Designing a minibinder against Bride of doubletime

The target is Bride of doubletime, a protein from Drosophila melanogaster, and the binder is a 91-residue minibinder.

Target sequence: MDWYVGTEWEDKNRGLAKKVIGLQFTEMDKPTIISTVEFSVNKKATNLGGRPSKYLVSDESATYPQKHSLEMGTSLTAVDCYLELLLQQFVPGETAACSITTKTGERIEFELKLEKIVKNTQVEKLSAAEIYEVALRLKESGVATFKTFPKFAFDYFVRAAKLLITYKPFDKLTKKTNGINGQAVEELFIQIQTNLAACLLQEKRYEHVIYHTQFVETEESPSEKSIYRRALAYYHLKEFAKAQATIERMPNYEEKREFSKLRDNIAVSWKDSKAHYKEVVQRMFS

Starting binder: GAISEIEKIYRNSNDVDELIDSLVDLIKSSKGMSPEELERLIRYAEFLITEFDSSNYFGNPDDDDDDDFPPSFNPEEYVQIFERRVEEVLR

Computed backbone of the complex, before any changes:
Amino acid sequence: MDWYVGTEWEDKNRGLAKKVIGLQFTEMDKPTIISTVEFSVNKKATNLGGRPSKYLVSDESATYPQKHSLEMGTSLTAVDCYLELLLQQFVPGETAACSITTKTGERIEFELKLEKIVKNTQVEKLSAAEIYEVALRLKESGVATFKTFPKFAFDYFVRAAKLLITYKPFDKLTKKTNGINGQAVEELFIQIQTNLAACLLQEKRYEHVIYHTQFVETEESPSEKSIYRRALAYYHLKEFAKAQATIERMPNYEEKREFSKLRDNIAVSWKDSKAHYKEVVQRMFS
Amino acid sequence: GAISEIEKIYRNSNDVDELIDSLVDLIKSSKGMSPEELERLIRYAEFLITEFDSSNYFGNPDDDDDDDFPPSFNPEEYVQIFERRVEEVLR
């Protein structure tokens, strides 16, 4: 409610900031994580460098303002992902001076106006079929960003998963009633959880990997990737018996290079842990 | 809506304990919702607890090396705490 010219907002953890420099009378609704918006770039960006952006330009031939449309959850570059987050802090008719501060301390500066929110569906009002479509698109964005920007990929997979989970249990969903059957939704959810496990392994959050791969215990034929990621997490947690049992869920795992390597690492580390325990017990009786 | 309020709580929480406290308060104030809507809200909140992360997307590892990783926590333990507290306020 306290939104006026001169209002400042920042996210220090992400290096994002904006200052309101213009307002028009309009509704105070902000874009959601699933909105489609129309916005303007009012002047060239400073310190953009060679960083790719669909919207920001740093050079010569542009006339301003430049108008754009953006569907939330489709940005694939670091600058555009952060621009998307900044736009979620705008109200329609707001003009703001924005900045992104990079890890090296460089400050990318630009000026945006949120012209309107074209589609501002509340998450609570999405059907199961609509949530499936949004989650699928978010998963695709996460896959596209995983190699270059794994923290953005993580955010995309989290967004997709938390939308889908609101419809659990999935087995009540039918194509006739809900436009999508529960099996399709569950399969997508499992794929997203498997991708989350990959992100969590990179962050060394092994307990979280175990939490999000619990479906490996109940699925009849879990994917090779889901089995491997769960086993690798157990290995890093030094739960060697569980790591070995998890590997054995994969038929012919000894013929698969990555599983064979992990099996060997488990065997060595498990043997070393037994030797250490034996040494500790011997000291206790000395 | 209620999910928008959960997202605000998530963004403004400094640690997972503070997040849980705020989410339980929101659930308590949401008793007027239908049981189905409330259950969906609770599932959404539970998922956010497991993925609590205040780290910077651009990361700044040169300022703070390996010792800047957030403290390890067991997500199943915190989800169980949340569920117990939710049961108490909905009783």

The site is mostly helical. One stretch of the target presents Phe154, Val158, Ala161, Lys162, Ile165 and Thr166, and another presents Glu207, His208, Tyr211 and His212, with Val123, Glu124, Lys168 and Arg205 also taking part. The starting binder meets this surface with helices 1, 3 and 4 and the long loop between the last two. All structures and binding effects here are computed rather than measured, and they may be mistaken. Each design makes substitutions in the template, meaning the best binder so far, and is compared with it.

1. Think of Glu7Arg as a large downgrade to predicted binding. In the template, Glu7 on helix 1 forms a salt bridge with the target's Lys162, whereas the variant cannot be placed on the target with any confidence. Arginine would put one positive charge next to another, so the likely cause is an attraction turned into a repulsion. Glu7 stays.

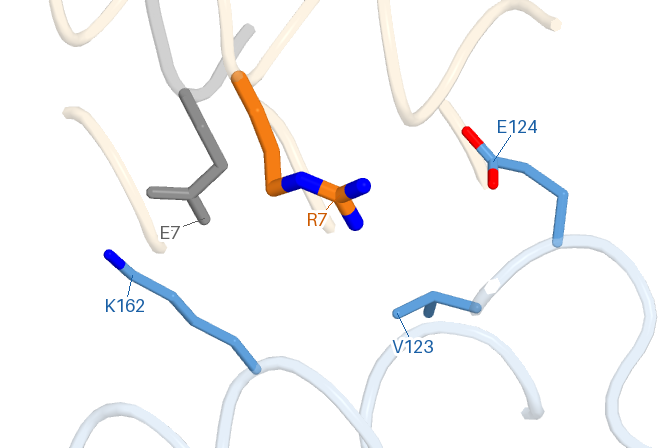
Glu7Arg near the target's Val123, Glu124 and Lys162, with the old side chain in gray, the new one in orange and target residues in blue. The close-ups each come from a single predicted structure, whose polar contacts are dashed; the discussion ignores those that don't recur across predictions.

2. Asn60Tyr is expected to leave binding about as it is. Asn60, in the long loop, only grazes the target's Lys103, while the tyrosine lies against the target's Arg51, Ala78, Val79, Tyr82 and Thr102. Meanwhile the binder's Glu76 comes off the target's Tyr211. The added surface brings no clear gain, perhaps because pinning down a flexible loop has its own cost. The template is unchanged.

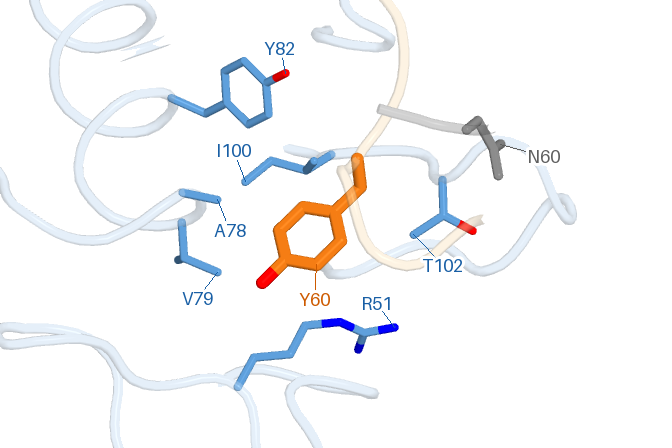
Asn60Tyr among the target's Arg51, Ala78, Val79, Tyr82 and Thr102, with the old binder overlaid on the new pose.

3. After Ile3Val + Arg40Tyr + Tyr44Gln + Asn60Pro, the binder is predicted to bind far more loosely. In the template, Ile3 rests on the target's Val123 and Glu124, Arg40 on its Thr166, and Tyr44 on its Lys162 and Thr166, while Asn60 is peripheral. The variant has no reliable pose. Shrinking the side chains at 3 and 44 while replacing the arginine could undo this end of the interface, but the effects cannot be separated. None is kept.

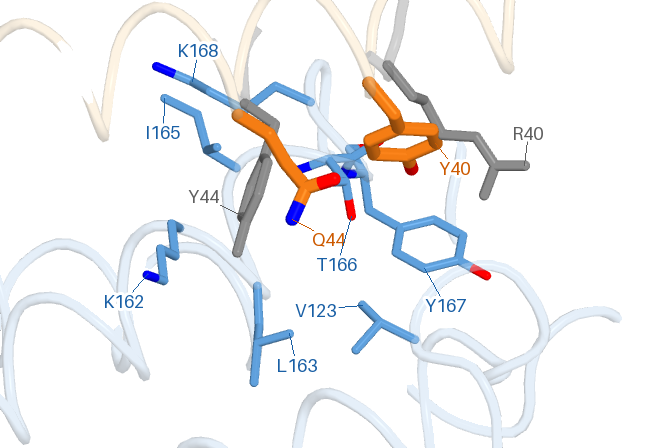
Tyr44Gln and Arg40Tyr near the target's Lys162, Ile165 and Thr166, with the variant overlaid on the earlier design's pose.

4. There is reason to expect that Phe47His makes binding much weaker. Phe47, on helix 3, sits among the target's Val158, Ala161, Lys162, Ile165 and His212, a largely nonpolar setting. With histidine, no convincing complex emerges. Its smaller, more polar ring probably fills the space less well and would bury nitrogens that need hydrogen-bond partners. Phe47 is retained.

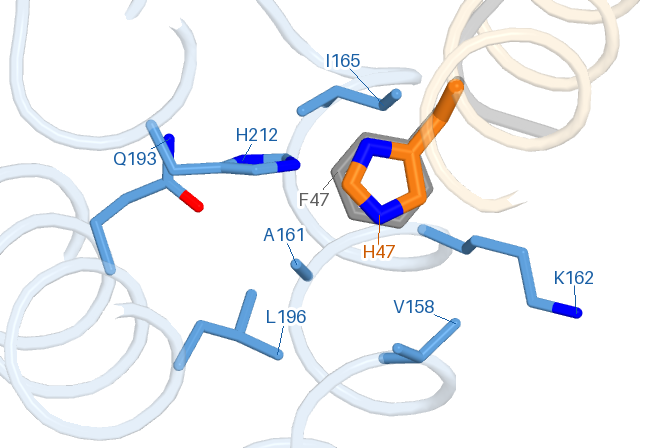
Phe47His surrounded by the target's Val158, Ala161, Lys162, Ile165 and His212.

5. Introducing Gly59Arg + Pro71Ala raises the binder's predicted affinity. Both positions are in the long loop. Gly59 only brushes the target's Lys103, whereas Arg59 lies against the target's Asn13 and hydrogen-bonds to its backbone, despite coming near the like charge of Lys103. Pro71 has no consistent contact, and Ala71 lightly touches the target's Arg205 and Glu207. The arginine's reach may help, as may a backbone freed of proline, but neither is tested alone. This design becomes the template.

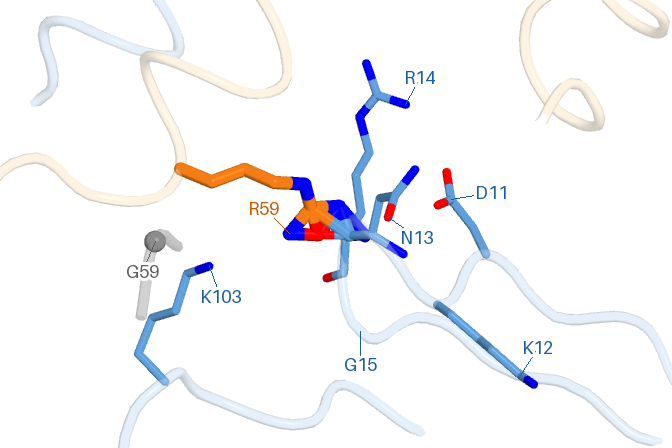
Gly59Arg beside the target's Asn13, Arg14 and Lys103.

6. The Ala2Leu + Glu51Met + Phe58Met + Asp67Ala variant performs better than the template in the predictions. On helix 3, Glu51 touches the target's Val158 and hydrogen-bonds to its His212. Met51 packs against both and against Phe154, plausibly suiting this nonpolar patch better than a carboxylate does. In the loop, Phe58 lies on the target's Lys151 and Phe154, and Met58 on its Lys151, Phe152 and Asp155. Leu2 keeps the backbone hydrogen bond to the target's Glu124, and position 67 stays clear of the target. The binder's Thr50 also gains a hydrogen bond to His212, and its Asp53 a salt bridge with the target's Arg205. The credit belongs to the set, and all four are carried forward.

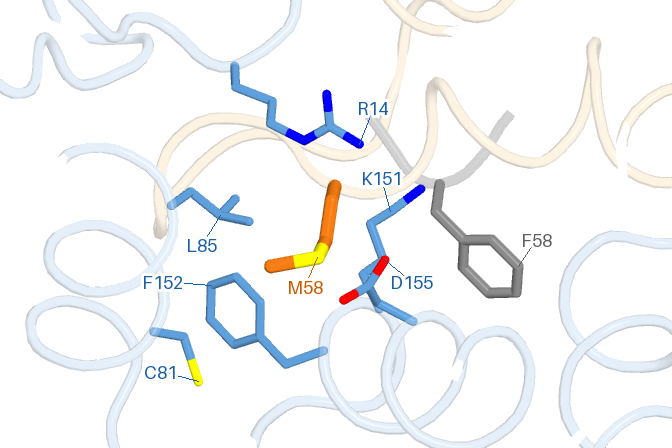
Phe58Met near the target's Lys151, Phe152 and Asp155, with the old binder overlaid on the new pose.

7. Think of Ser4Met + Glu7Leu + Asp62Val + Val79Ile as a severe downgrade to modelled binding. Leu7 gives up the salt bridge with the target's Lys162, and Val62 loses the aspartate's contact with the target's Lys103. Met4 adds only a glancing touch on the target's Glu124, and Ile79 rests on its Tyr211 just as valine does. The binder's Ile3, Arg40 and Phe47 also lose contacts, though its Tyr44 gains one. Given design 1, the missing charge at position 7 is the leading suspect. The template stands.

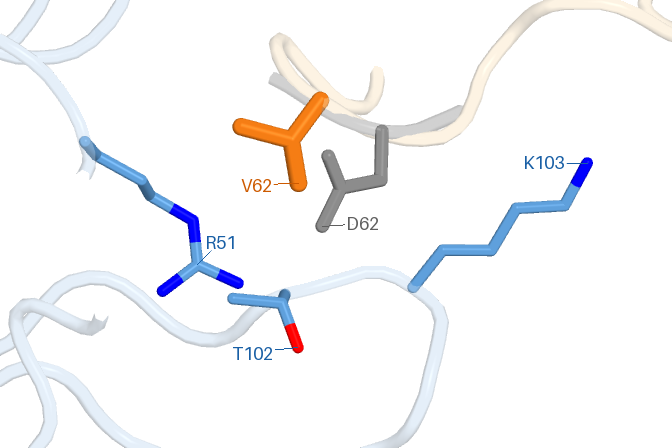
Asp62Val near the target's Arg51, Thr102 and Lys103.

8. Asn56Ser + Pro75Asn is expected to weaken binding greatly. The loop's faint contact from Asn56 to the target's Asn13 disappears. On helix 4, Pro75 lies on the target's Glu207, His208 and Tyr211, and Asn75 keeps only the two rings. Helix 3 loses packing on the target's Val158 and Lys162 as well. A polar amide may sit poorly against those rings, although the local changes look modest for so large a drop. Neither substitution is kept.

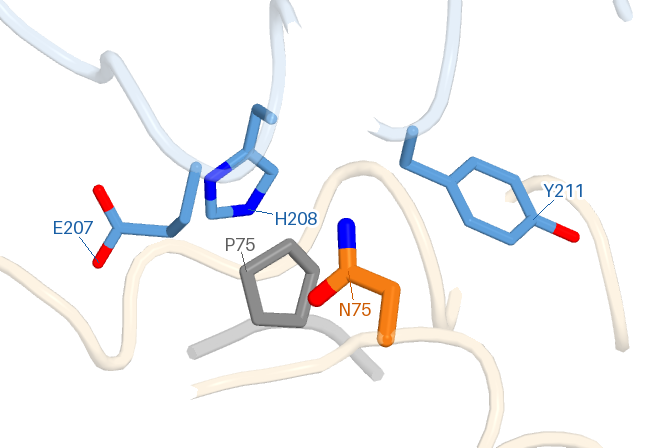
Pro75Asn against the target's Glu207, His208 and Tyr211.

9. After Ile3Phe + Pro75Val, the binder is predicted to bind tighter. Phe3 keeps the isoleucine's contacts with the target's Val123 and Glu124 and extends to its Thr166. Val75 lets go of the target's Glu207 but offers a nonpolar surface to His208 and Tyr211. The pose shifts, and the binder's Arg40 now hydrogen-bonds to Thr166 and the backbone of Glu124, while its Arg43 reaches the target's Ile165. The binder's Leu48, Thr50 and Ser54 give up contacts. The larger ring may seat helices 1 and 3 more snugly, though the valine could contribute too. Both enter the template.

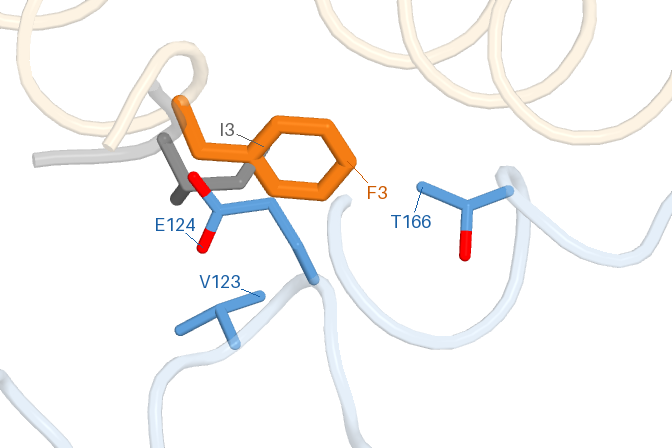
Ile3Phe beside the target's Val123, Glu124 and Thr166.

10. There is reason to expect that Phe3Asn + Glu76Thr makes binding weaker. Asn3 scarcely reaches the target's Thr166 and leaves its Val123 and Glu124. The pose moves, and the binder loses the hydrogen bonds from Arg40 and from the Leu2 backbone. Position 76, on helix 4, only skims the target's Tyr211 with either side chain, so the loss of nonpolar bulk at position 3 is the likelier cause. The template keeps Phe3 and Glu76.

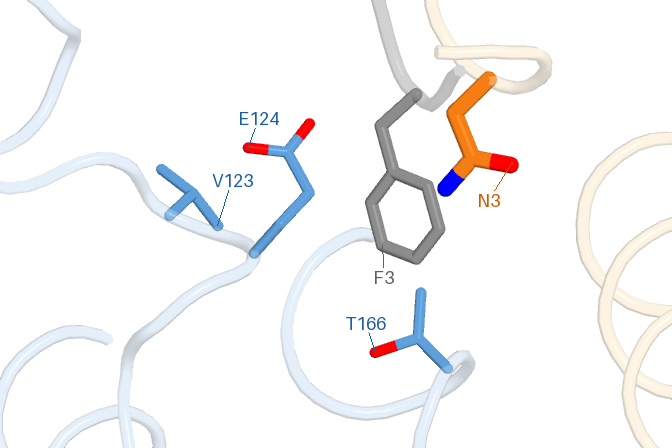
Phe3Asn near the target's Val123, Glu124 and Thr166.

11. Introducing Glu7Asp raises the computed affinity. Aspartate keeps the salt bridge with the target's Lys162, while the backbone hydrogen bond from the binder's Phe3 to the target's Glu124 is lost. The contacts do not explain the gain, though a shorter side chain may hold the same charge in place with less flexibility to give up. Asp7 is carried forward.

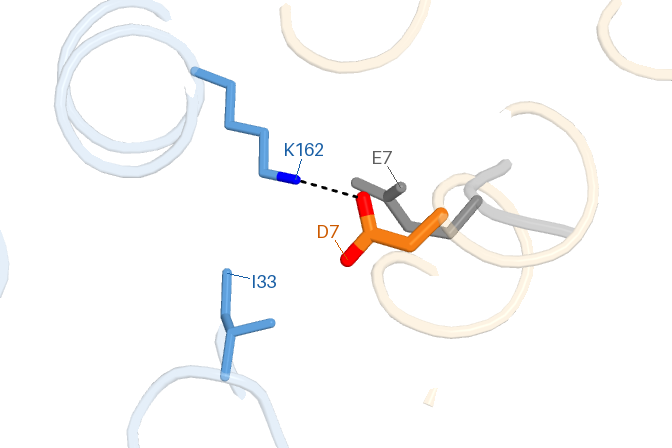
Glu7Asp with the target's Lys162 and Ile33.

12. The Phe3Tyr + Arg43Tyr + Leu48Met + Phe73Gln variant is predicted to perform far worse than the template. Tyr3 touches the target's Thr166 but no longer its Val123 or Glu124. Tyr43 still lies on the target's Ile165 and Lys168, but loses Thr166 and the arginine's hydrogen bond to the Lys168 backbone. Met48 rests on the target's Lys162 as leucine does, and Gln73 drops the loop's contacts with the target's Glu207 and His208. In the shifted pose, the binder's Arg40 trades its hydrogen bonds for one to the Lys168 backbone, and its Glu36 pairs with the target's Lys172. These gains apparently fall short of the losses, which no single substitution can be blamed for. The design is set aside.

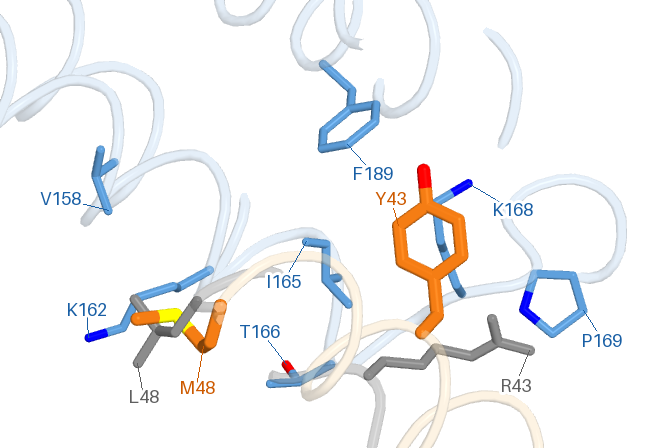
Arg43Tyr and Leu48Met near the target's Lys162, Ile165, Thr166 and Lys168.

13. Think of Asn56Gln + Val75Pro as neutral for predicted binding. Neither amide at position 56 holds a contact, and the restored proline regains the target's Glu207 alongside His208 and Tyr211. Either compact nonpolar residue seems to serve here, which points to Phe3 as the main source of the gain in design 9 without proving it. The template keeps Asn56 and Val75.

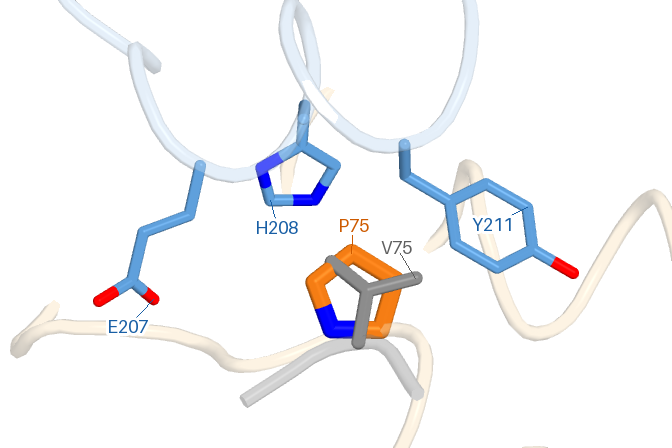
Val75Pro against the target's Glu207, His208 and Tyr211.

14. Phe73Asp is expected to leave binding roughly as it is. Aspartate still touches the target's His208, although the backbone hydrogen bond to its Glu207 goes, as does the contact from the binder's Met51 to the target's Val158. Tolerating so different a side chain suggests that this loop position does not depend on an aromatic ring. With no clear gain, Phe73 remains.

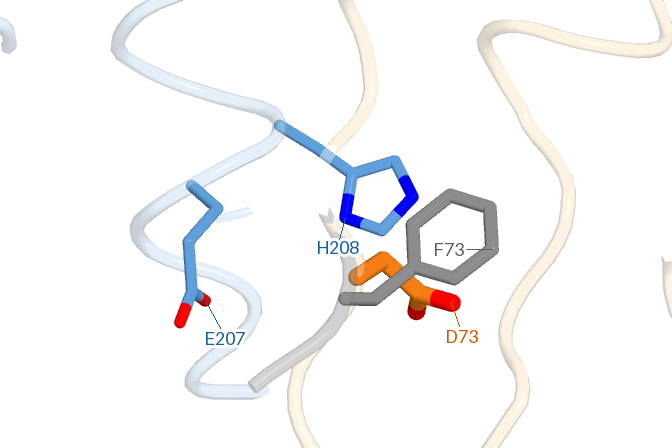
Phe73Asp beside the target's Glu207 and His208.

15. After Phe47Tyr + Asp53Leu + Pro61Ser + Val75Pro, the binder is predicted to bind much more loosely. Tyr47 stays on the target's Ala161 and Ile165, reaches its Phe189 and hydrogen-bonds to its Gln193, but leaves Val158, Lys162 and His212. Leu53 replaces the salt bridge to the target's Arg205 with a backbone hydrogen bond. Position 61 remains marginal, and Pro75 keeps the valine's contacts. The pose shifts, breaking the binder's Arg40 hydrogen bonds to the target's Glu124 backbone and Thr166 side chain, though other bonds form nearby. Since Pro75 is tolerated in design 13, the displaced ring and lost charge pair are the likeliest causes. None is adopted.

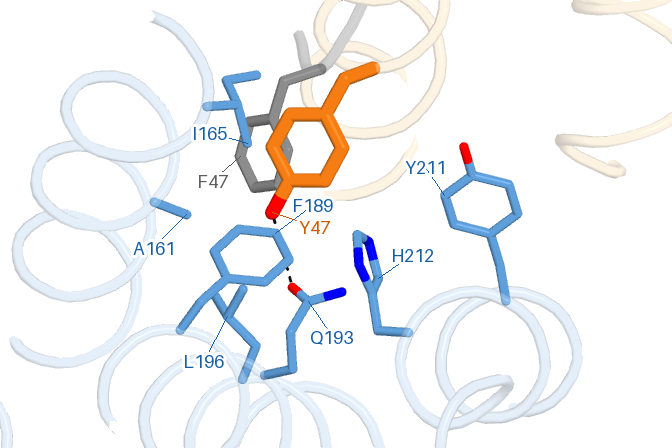
Phe47Tyr among the target's Ala161, Ile165, Phe189, Gln193 and His212.

16. There is reason to expect that Arg40Met + Tyr44Phe + Thr50Ile + Arg59Leu makes binding far weaker. In the template, Arg40 hydrogen-bonds to the target's Glu124 backbone and Thr166, Tyr44 covers its Lys162 and Thr166, and Thr50 rests on its Tyr211 and hydrogen-bonds to His212. Arg59 by now only brushes the target's Glu203. Each substitution removes a polar group, and the variant finds no dependable pose. Losing the side-chain hydrogen bonds at 40 and 50 is a plausible reason, though neither is isolated. The template is unchanged.

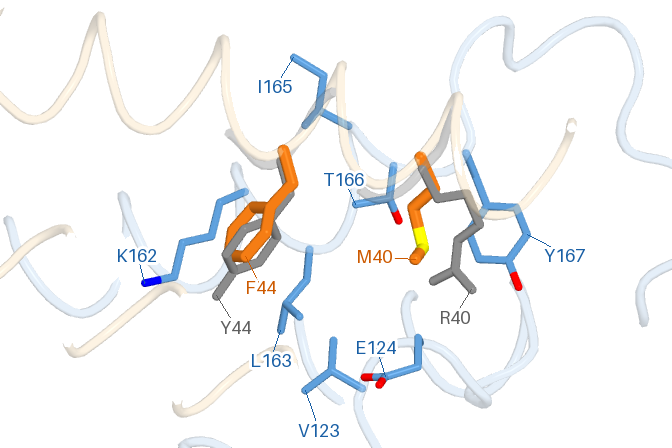
Arg40Met and Tyr44Phe near the target's Glu124, Lys162, Thr166 and Tyr167, with the variant overlaid on the earlier design's pose.

The best binder overall is design 11, which carries Ala2Leu + Ile3Phe + Glu7Asp + Glu51Met + Phe58Met + Gly59Arg + Asp67Ala + Pro71Ala + Pro75Val. It is predicted to bind far better than the starting binder, and its interface is modelled with confidence.

Final binder: GLFSEIDKIYRNSNDVDELIDSLVDLIKSSKGMSPEELERLIRYAEFLITMFDSSNYMRNPDDDDDADFPASFNVEEYVQIFERRVEEVLR

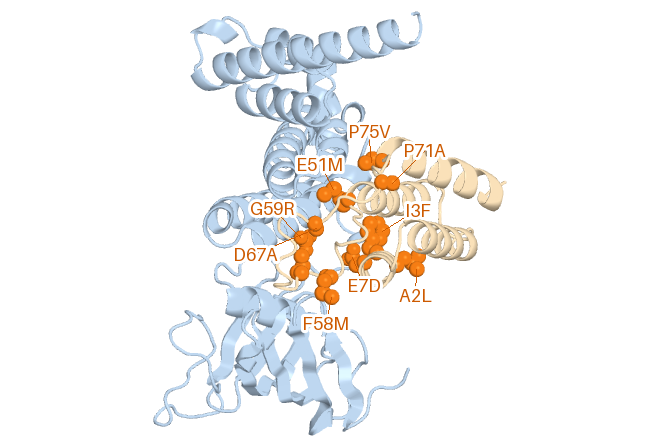
The final complex, with the target in pale blue, the binder in pale orange and the side chains that differ from the start as orange spheres.

The clearest preferences in the predictions are for phenylalanine at binder position 47, between the target's Val158, Ile165 and His212, and for an acid at position 7 facing its Lys162, with aspartate ahead of glutamate. Substitutions made in combination also favor a large nonpolar side chain at 3 for the target's Val123 and Thr166, methionine at 51 for its Phe154 and Val158, and valine or proline at 75 for its His208 and Tyr211. Around these, the predictions favor keeping the binder's Tyr44 for packing and its Arg40, Arg43, Thr50 and Asp53 for hydrogen bonds and charge pairing. Loop positions 60 and 73 tolerate the single changes tried, without benefit. The predictions argue against a positive or uncharged residue at 7, a more polar ring at 47, asparagine at 3 or 75, and wholesale replacement of the polar contacts with nonpolar side chains.